Interviewer: Which residue stands out at this site?

Designer: An exposed phenylalanine on a helix of the target, an ImmA/IrrE family metallo-endopeptidase from Vibrio. The structures here are predicted, and every change in binding is a computer model's judgment of them, with nothing measured.

Interviewer: The target sequence is MLHSVDKKITFAEISEIKSAQDILEKVYGDLDSIELPIDIDFIINSISGVSLSEKLDLENLNTAGFVQVKRDDQNIVNDVCIWANPTECETRKRFTKAHEIGHLVHDIFPSLDDSSANESFIDRLDRREGSSSFIEQRANRFAAQLLMPANLVRKEVSKLVSLYKEREEKISLDQAIETLATSFNTSKDAMKFRLMNLNLIK

The starting minibinder is SEEVEFDFDNFSEDDIWAMIEFLVDRYVKENPEEAAQMSDDEFWLLAFEILGSMSEEELEQLLQKGMEKMQ

The two are predicted to dock like this:
Amino acid sequence: MLHSVDKKITFAEISEIKSAQDILEKVYGDLDSIELPIDIDFIINSISGVSLSEKLDLENLNTAGFVQVKRDDQNIVNDVCIWANPTECETRKRFTKAHEIGHLVHDIFPSLDDSSANESFIDRLDRREGSSSFIEQRANRFAAQLLMPANLVRKEVSKLVSLYKEREEKISLDQAIETLATSFNTSKDAMKFRLMNLNLIK
Amino acid sequence: SEEVEFDFDNFSEDDIWAMIEFLVDRYVKENPEEAAQMSDDEFWLLAFEILGSMSEEELEQLLQKGMEKMQ
């Protein structure tokens, strides 16, 4: 327990986490000065009791990622491991990792604190099934908010607009999306969606 | 610049997420085999395409359904 005090998010603080913004505040302090792209591996490594694995897993080649709760012989939680499929491209792995943190926050950490809870958590989603889509969409929302925080997206859009105005140039929508996606290290489709989600493009 | 055919000015970030969650949930239930092969980006692209084809009235109806699922 004492060694978890060195983490940005300690065991005592886990119950306080409710949102992607809470994580960013705990890890970085100042939401407006975070360097882009968001270092998702650093965030995961900042959470007490959580580990990250990208080890090739032949039984999960078609799975983007999952969370696994590991227990000792006395059924006490020993570790919570996020796995991200190493065969995926970087932007996809980053989204998967953020998605799995969403499951930690909304589904796993709450159940670990409730000794009377007997709910099983689906710690991996196979989209072929579709039966748990609300939980998965909540995790997708969390991932978007963690990797593309609204304040930083708005700041970068303002910087981009100001730069092109100073150059007396116009920027196409596709060029803006590509530039922003590069800055946040996300796919162009994810950034386009996020910009629409924030009402920054029509 | 390219034109975007839809207008979300009257919808918050949360409203748009509610609409997406309903669309994806419906798609997965109606197309389980295709959904099993889709990535998150592919779901977002699909949701984006569907939302862009909807009228304001359709978007408002979709929002109501999505909020019922989230609430």
């Amino acid at each position: 327990m004492l060694h978890s005090v060195d983490k940005k998010i300690t065991f005592a603080e886990i119950s306080e986490i409710k949102s992607a913004q809470d994580i960013l505040e705990k890890v970085y302090g100042d939401l407006d000065s975070i360097e882009l792209p968001i270092d998702i591996d650093f965030i995961i490594n900042s959470i007490s009791g959580v580990s990250l694995s990208e080890k090739l897993d032949l039984e999960n080649l078609n799975t983007a990622g999952f969370v696994q709760v590991k227990r000792d012989d006395q059924n006490i939680v020993n570790d919570v491991c996020i796995w991200a499929n190493p065969t995926e491209c970087e932007t996809r792995k980053r989204f998967t990792k953020a998605h799995e943190i969403g499951h930690l926050v909304h589904d796993i950490f709450p159940s670990l604190d409730d000794s009377s809870a007997n709910e099983s958590f689906i710690d991996r989603l196979d989209r072929r099934e579709g039966s748990s889509s609300f939980i998965e969409q909540r995790a997708n929302r969390f991932a978007a908010q963690l990797l593309m925080p609204a304040n930083l997206v708005r700041k970068e859009v303002s910087k981009l607009v100001s730069l092109y105005k100073e150059r007396e140039e116009k920027i196409s929508l596709d060029q803006a999306i590509e530039t922003l996606a590069t800055s946040f290290n996300t796919s162009k489709d994810a950034m386009k969606f996020r910009l629409m989600n924030l009402n920054l493009i029509k | 610049s390219e034109e975007v055919e839809f207008d979300f000015d009257n919808f918050s970030e949360d409203d748009i997420w509610a609409m997406i969650e309903f669309l994806v949930d419906r798609y997965v239930k109606e197309n389980p085999e295709e959904a099993a092969q889709m990535s998150d980006d592919e779901f977002w692209l699909l949701a984006f395409e569907i939302l862009g084809s909807m009228s304001e009235e359709e978007l408002e109806q979709l929002l109501q359904k999505g909020m019922e699922k989230m609430q």

How do they meet?

Designer: That phenylalanine is the target's Phe193, and the binder's first and third helices lie against it and its neighbors. Each mutant alters the binder and is compared with the template, the best design so far.

Interviewer: What does Phe48 to Pro do, in the third helix?

Designer: It is expected to hurt. Phe48 rests against the target's Met196, and the mutant has no reliable predicted placement. Proline removes the aromatic ring and probably disturbs the helix too.

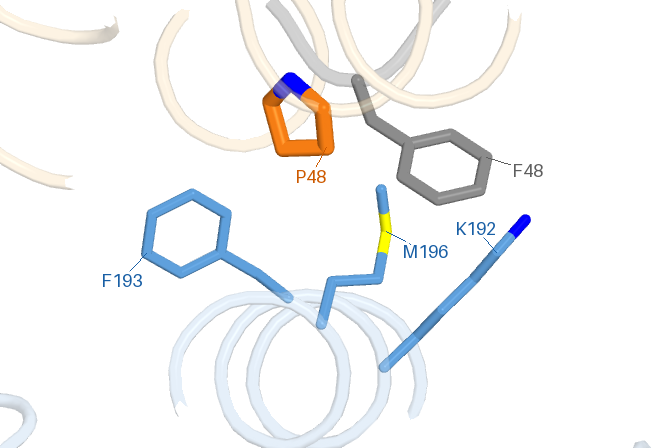
Phe48 to Pro near the target's Lys192, Phe193 and Met196, with the old side chain gray, the new one orange and target residues blue. Dashes in these pictures mark polar contacts in a single prediction; a bond that most other predictions lack is treated as absent in the text.

Interviewer: And Ile20 to Ala, in the first helix?

Designer: That is computed to be unfavorable. Ile20 covers part of the target's Phe193, and with alanine the docking becomes uncertain. A methyl group is presumably too small to reach the ring.

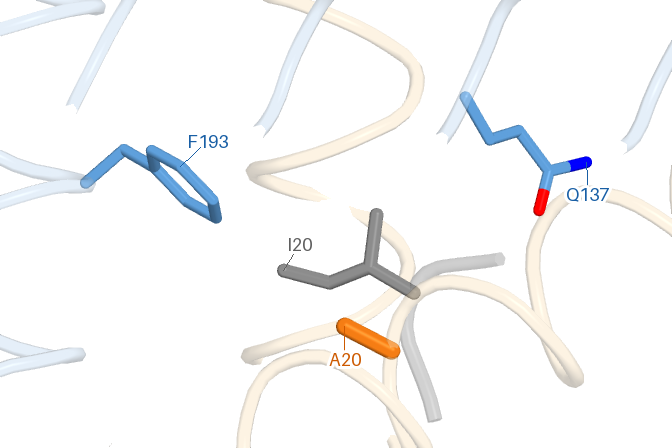
Ile20 to Ala beside the target's Gln137 and Phe193.

Interviewer: What about Phe8 to Tyr, in the N-terminal loop?

Designer: The computed effect is neutral. Phenylalanine grazes the target's Asn199 and tyrosine sits more fully against it, without evident benefit.

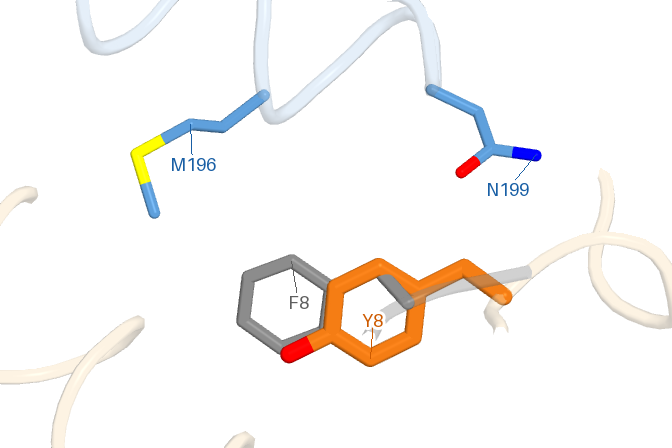
Phe8 to Tyr near the target's Met196 and Asn199.

Interviewer: Leu45 to Val, in the third helix?

Designer: It is expected to make little difference. Valine loses leucine's contact with the target's Asp189. Meanwhile the binder's Val4 gains contact with target Leu200 and Ile201, and its Phe6 with Asn199, which may compensate.

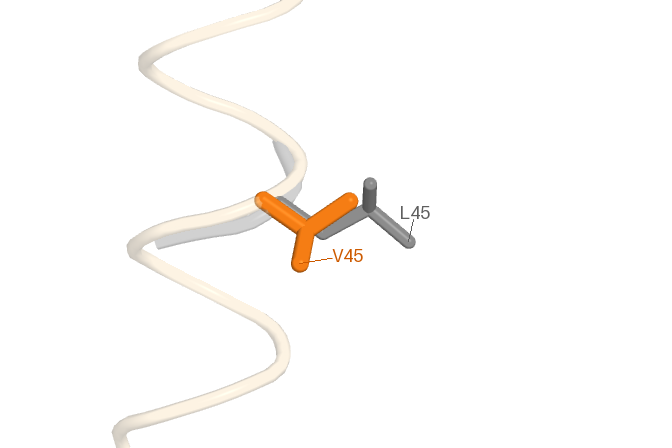
Leu45 to Val, with no target residue close enough to draw.

Interviewer: How does Phe6 to Tyr fare, in the N-terminal loop?

Designer: Predicted binding is essentially unchanged. Either ring only brushes the target's Lys202. Elsewhere, the binder's Met70 loses contact with target Phe134. The template remains the starting design.

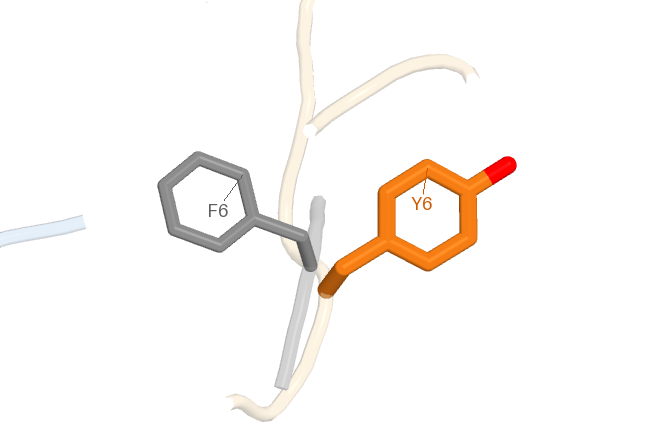
Phe6 to Tyr, with no target residue within drawing range.

Interviewer: And Glu13 to Asn, in the first helix?

Designer: This mutation is expected to hurt. Glu13 forms a salt bridge with the target's Arg194, hydrogen-bonds to Gln145 and leans on Leu198. Asparagine is shorter and uncharged, and the mutant finds no dependable binding position.

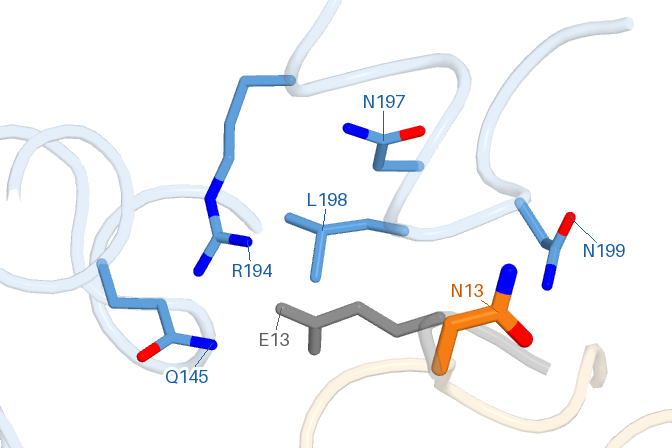
Glu13 to Asn among the target's Gln145, Arg194 and Leu198.

Interviewer: What about Glu13 to Asp?

Designer: It too is computed to be unfavorable, with uncertain docking. Aspartate keeps the charge but is one methylene shorter, which suggests that reaching the target's Arg194 and Gln145 takes glutamate's length.

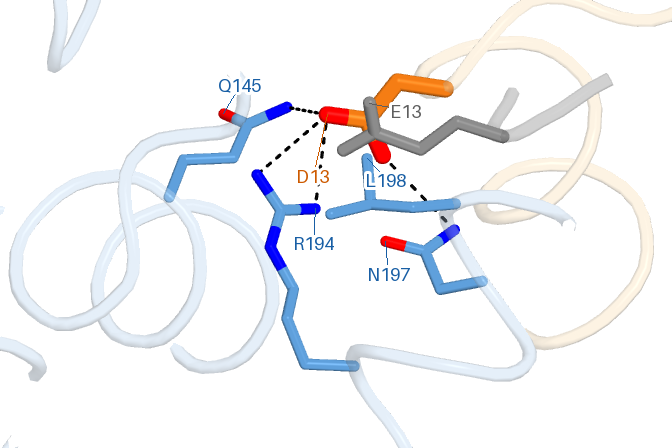
Glu13 to Asp near the target's Gln145, Arg194 and Asn197.

Interviewer: Phe48 to Met?

Designer: The change is expected to hurt. No trustworthy arrangement emerges to replace the ring's contact with target Met196. Methionine is hydrophobic and suits helices, so together with proline it points to a need for a broad, rigid side chain.

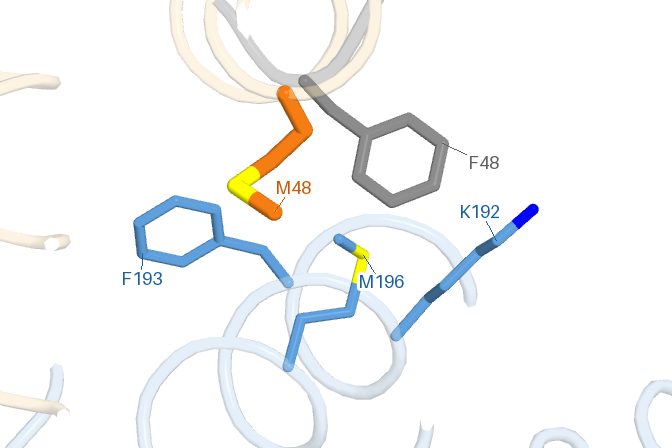
Phe48 to Met by the target's Lys192, Phe193 and Met196.

Interviewer: What happens with Asp41 to Arg, in the third helix?

Designer: It is computed to be unfavorable. Asp41 hydrogen-bonds to the target's Ser187, while the mutant cannot be placed with confidence. Arginine's bulk or reversed charge could be responsible.

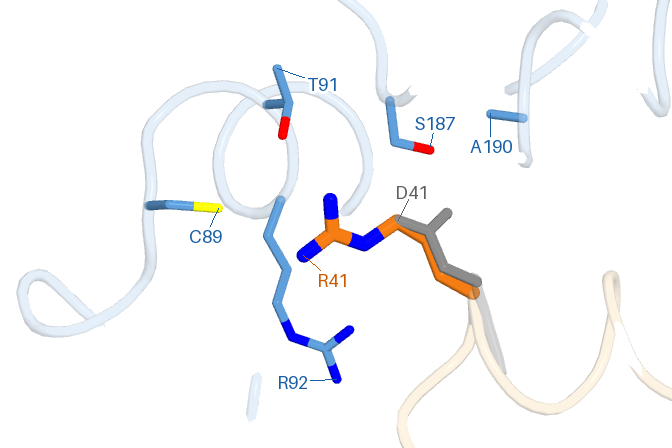
Asp41 to Arg near the target's Arg92, Ser187 and Ala190.

Interviewer: And Glu21 to Ile, in the first helix?

Designer: That is expected to help. Glutamate lies against the target's Gln137; isoleucine keeps that contact and adds Phe134, plausibly a better partner for a hydrocarbon than for an acid. The gain comes although the binder's Asp14 loses its salt bridge to target Arg141, and its Trp17 leaves Ala144. This mutant becomes the template.

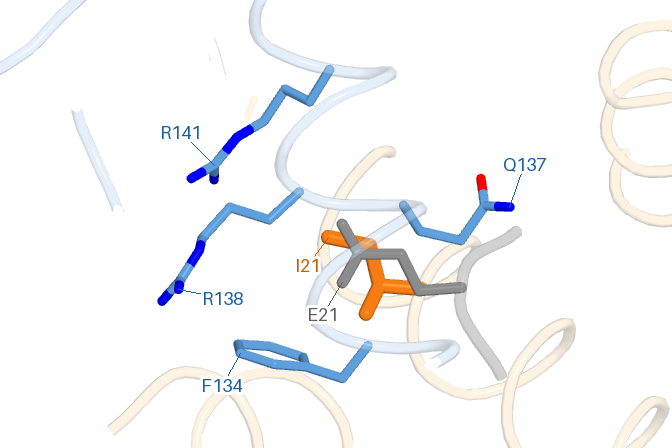
Glu21 to Ile beside the target's Phe134, Gln137 and Arg141.

Interviewer: What does Phe6 to Tyr do on this template?

Designer: Here it is computed to be strongly favorable, and it is carried forward. Phe6 now touches the target's Met196 and Lys202, whereas tyrosine makes no lasting contact, and the binder's Glu5 gains a salt bridge to Lys202. The loop may rearrange, but these contacts hardly explain so large a gain. The same mutation was neutral earlier, so background seems to matter.

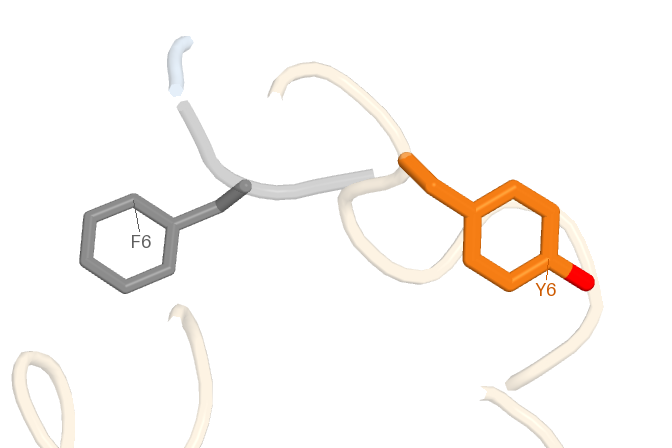
Phe6 to Tyr, with no target residue near enough to show.

Interviewer: Asp25 to Ser, in the first helix?

Designer: It is expected to hurt badly. Asp25 hydrogen-bonds to the target's Ser133, and the mutant's position is unresolved. Serine, shorter and neutral, is probably a poor substitute for the carboxylate.

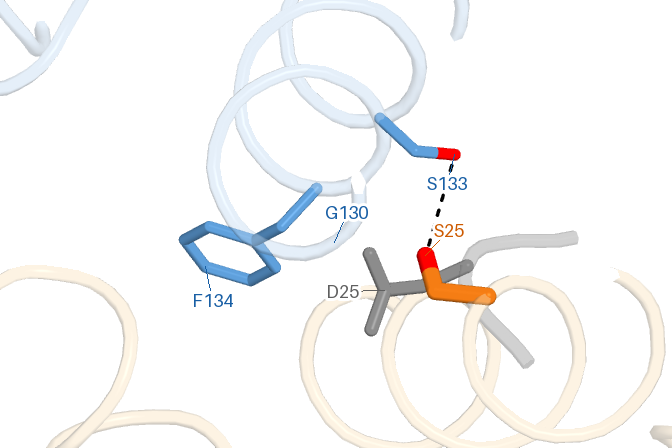
Asp25 to Ser near the target's Ser133 and Phe134.

Interviewer: How about Glu13 to Met together with Trp44 to Tyr, in the third helix?

Designer: The pair is computed to be highly unfavorable, and no convincing complex is predicted. Methionine cannot supply Glu13's salt bridge to target Arg194. Trp44 nestles against the target's Phe95, Asn140 and Phe193 and hydrogen-bonds to Gln137, a space tyrosine may fill less well. Their separate effects are unknown.

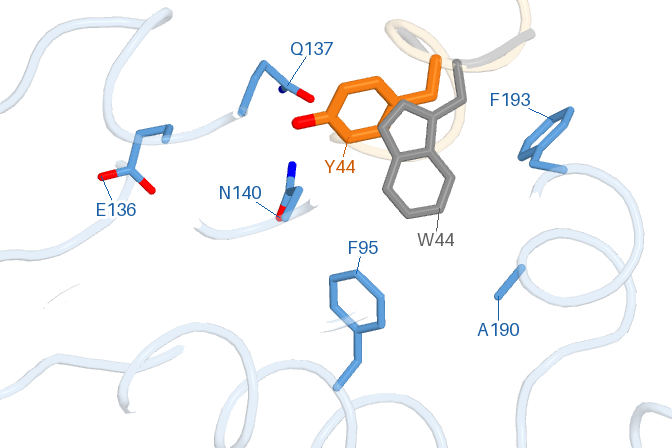
Trp44 to Tyr among the target's Phe95, Gln137, Asn140 and Phe193.

Interviewer: And Glu5 to Trp, in the N-terminal loop?

Designer: This one is expected to hurt. Tryptophan still lies against the target's Lys202, but glutamate's salt bridge to it is gone, which is the likely cost.

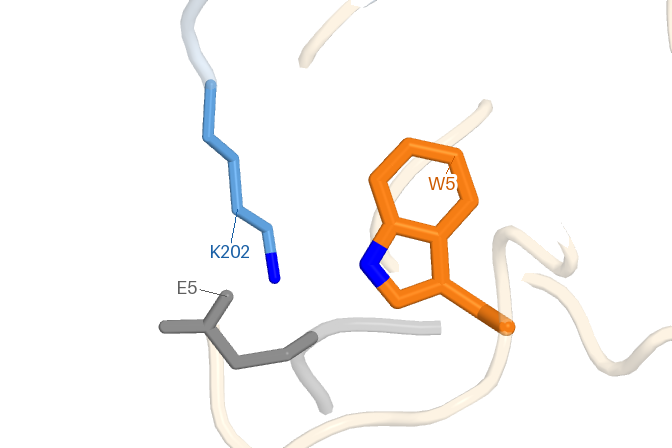
Glu5 to Trp beside the target's Lys202.

Interviewer: What of Leu45 to Gln with Lys69 to Glu, in the fourth helix?

Designer: Together they are computed to be very unfavorable. In this template Leu45 contacts the target's Phe193 and Lys69 contacts Phe134. Both replacements only skim those rings, and the binder shifts. Losing nonpolar cover is a plausible cause, though neither mutation can be singled out.

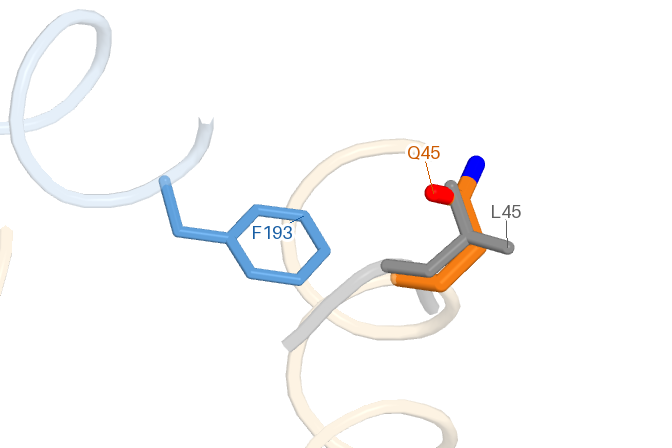
Leu45 to Gln next to the target's Phe193.

Interviewer: Val24 to Ile, in the first helix?

Designer: It is expected to help, and it joins the template. Both side chains rest on the target's Gln137, so the extra carbon may simply fit more snugly. The salt bridge from binder Glu5 to target Lys202 disappears, so that bridge seems dispensable here.

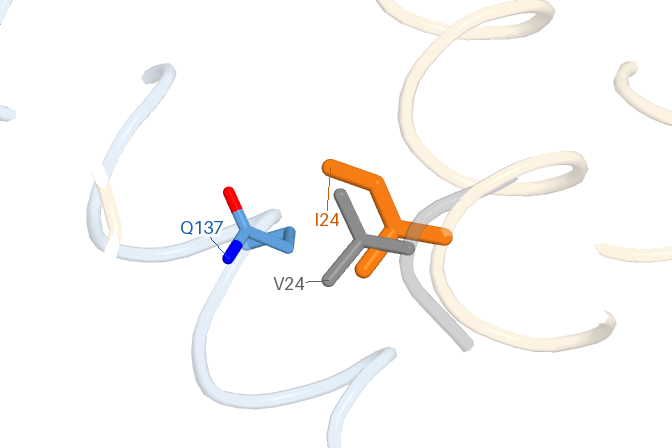
Val24 to Ile beside the target's Gln137.

Interviewer: And Val28 to Met, further along that helix?

Designer: A large loss of binding is predicted. Valine sits against the target's Ser133, but methionine contacts Ser132 instead, and the binder's Asp25 loses its hydrogen bond to Ser133. As with serine at position 25, disturbing that bond appears costly.

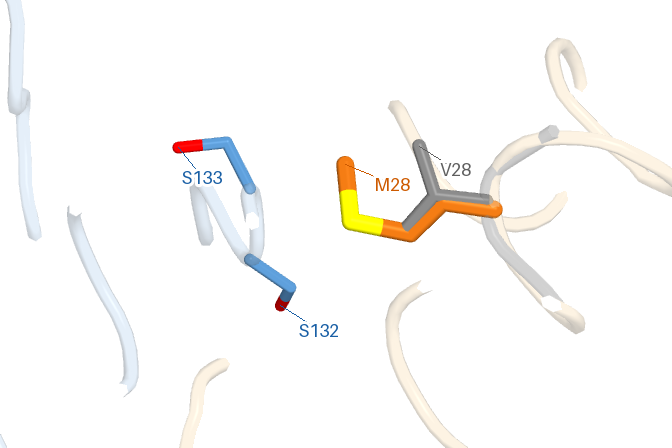
Val28 to Met near the target's Ser132 and Ser133.

Interviewer: What about Asp41 to Glu with Leu45 to Phe?

Designer: The combination is computed to be favorable and is kept. In the template, Asp41 touches the target's Phe193 and sits close to the like-charged Asp189. Glutamate still touches Asp189, apparently without that close approach of charges. Leu45 by now only grazes Phe193, whereas phenylalanine spreads across the target's Asp189, Lys192, Phe193 and Met196. Less repulsion and fuller packing could both contribute, and the credit cannot be divided.

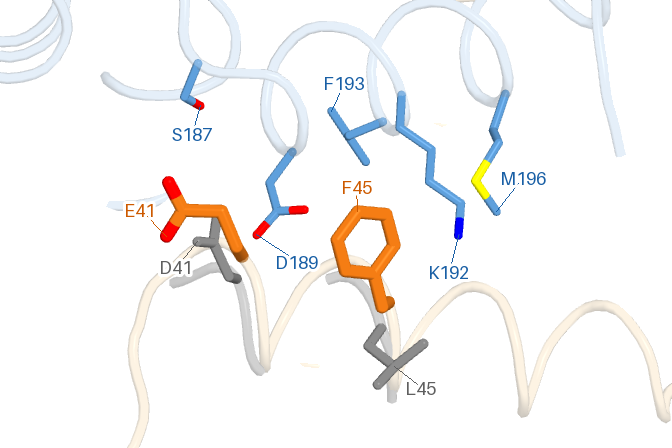
Asp41 to Glu and Leu45 to Phe by the target's Asp189, Lys192, Phe193 and Met196.

Interviewer: Which design is best overall?

Designer: That last mutant, with Tyr6, Ile21, Ile24, Glu41 and Phe45. It is predicted to bind far better than the start, with a confidently modelled interface.

Its sequence is SEEVEYDFDNFSEDDIWAMIIFLIDRYVKENPEEAAQMSDEEFWFLAFEILGSMSEEELEQLLQKGMEKMQ

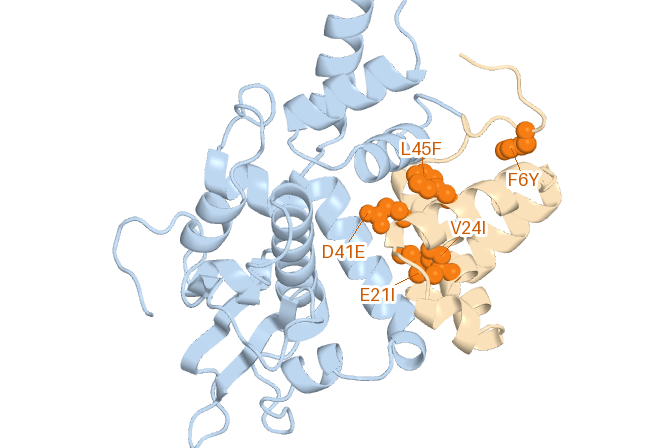
The final complex, with the target pale blue, the binder pale orange and side chains that differ from the start as orange spheres.

Interviewer: So what does this target want from a binder?

Designer: The predictions favor large hydrophobic side chains around the target's Phe193, supplied by the binder's Trp17, Ile20, Trp44, Phe45 and Phe48, although Trp17 is never varied and Trp44 and Phe45 are never tested alone. They favor isoleucine at binder positions 21 and 24, along the target's Phe134 and Gln137 patch. At the edges they favor two acids: Glu13 reaching target Arg194 and Gln145, and Asp25 bonding to target Ser133, with a compact Val28 beside it. Tyr6 is favored in the later background, for unclear reasons.

They argue against shortening either acid, shrinking Ile20, and replacing Phe48 with proline or methionine. Arginine at binder position 41, methionine at 28 and tryptophan at 5 are also expected to hurt.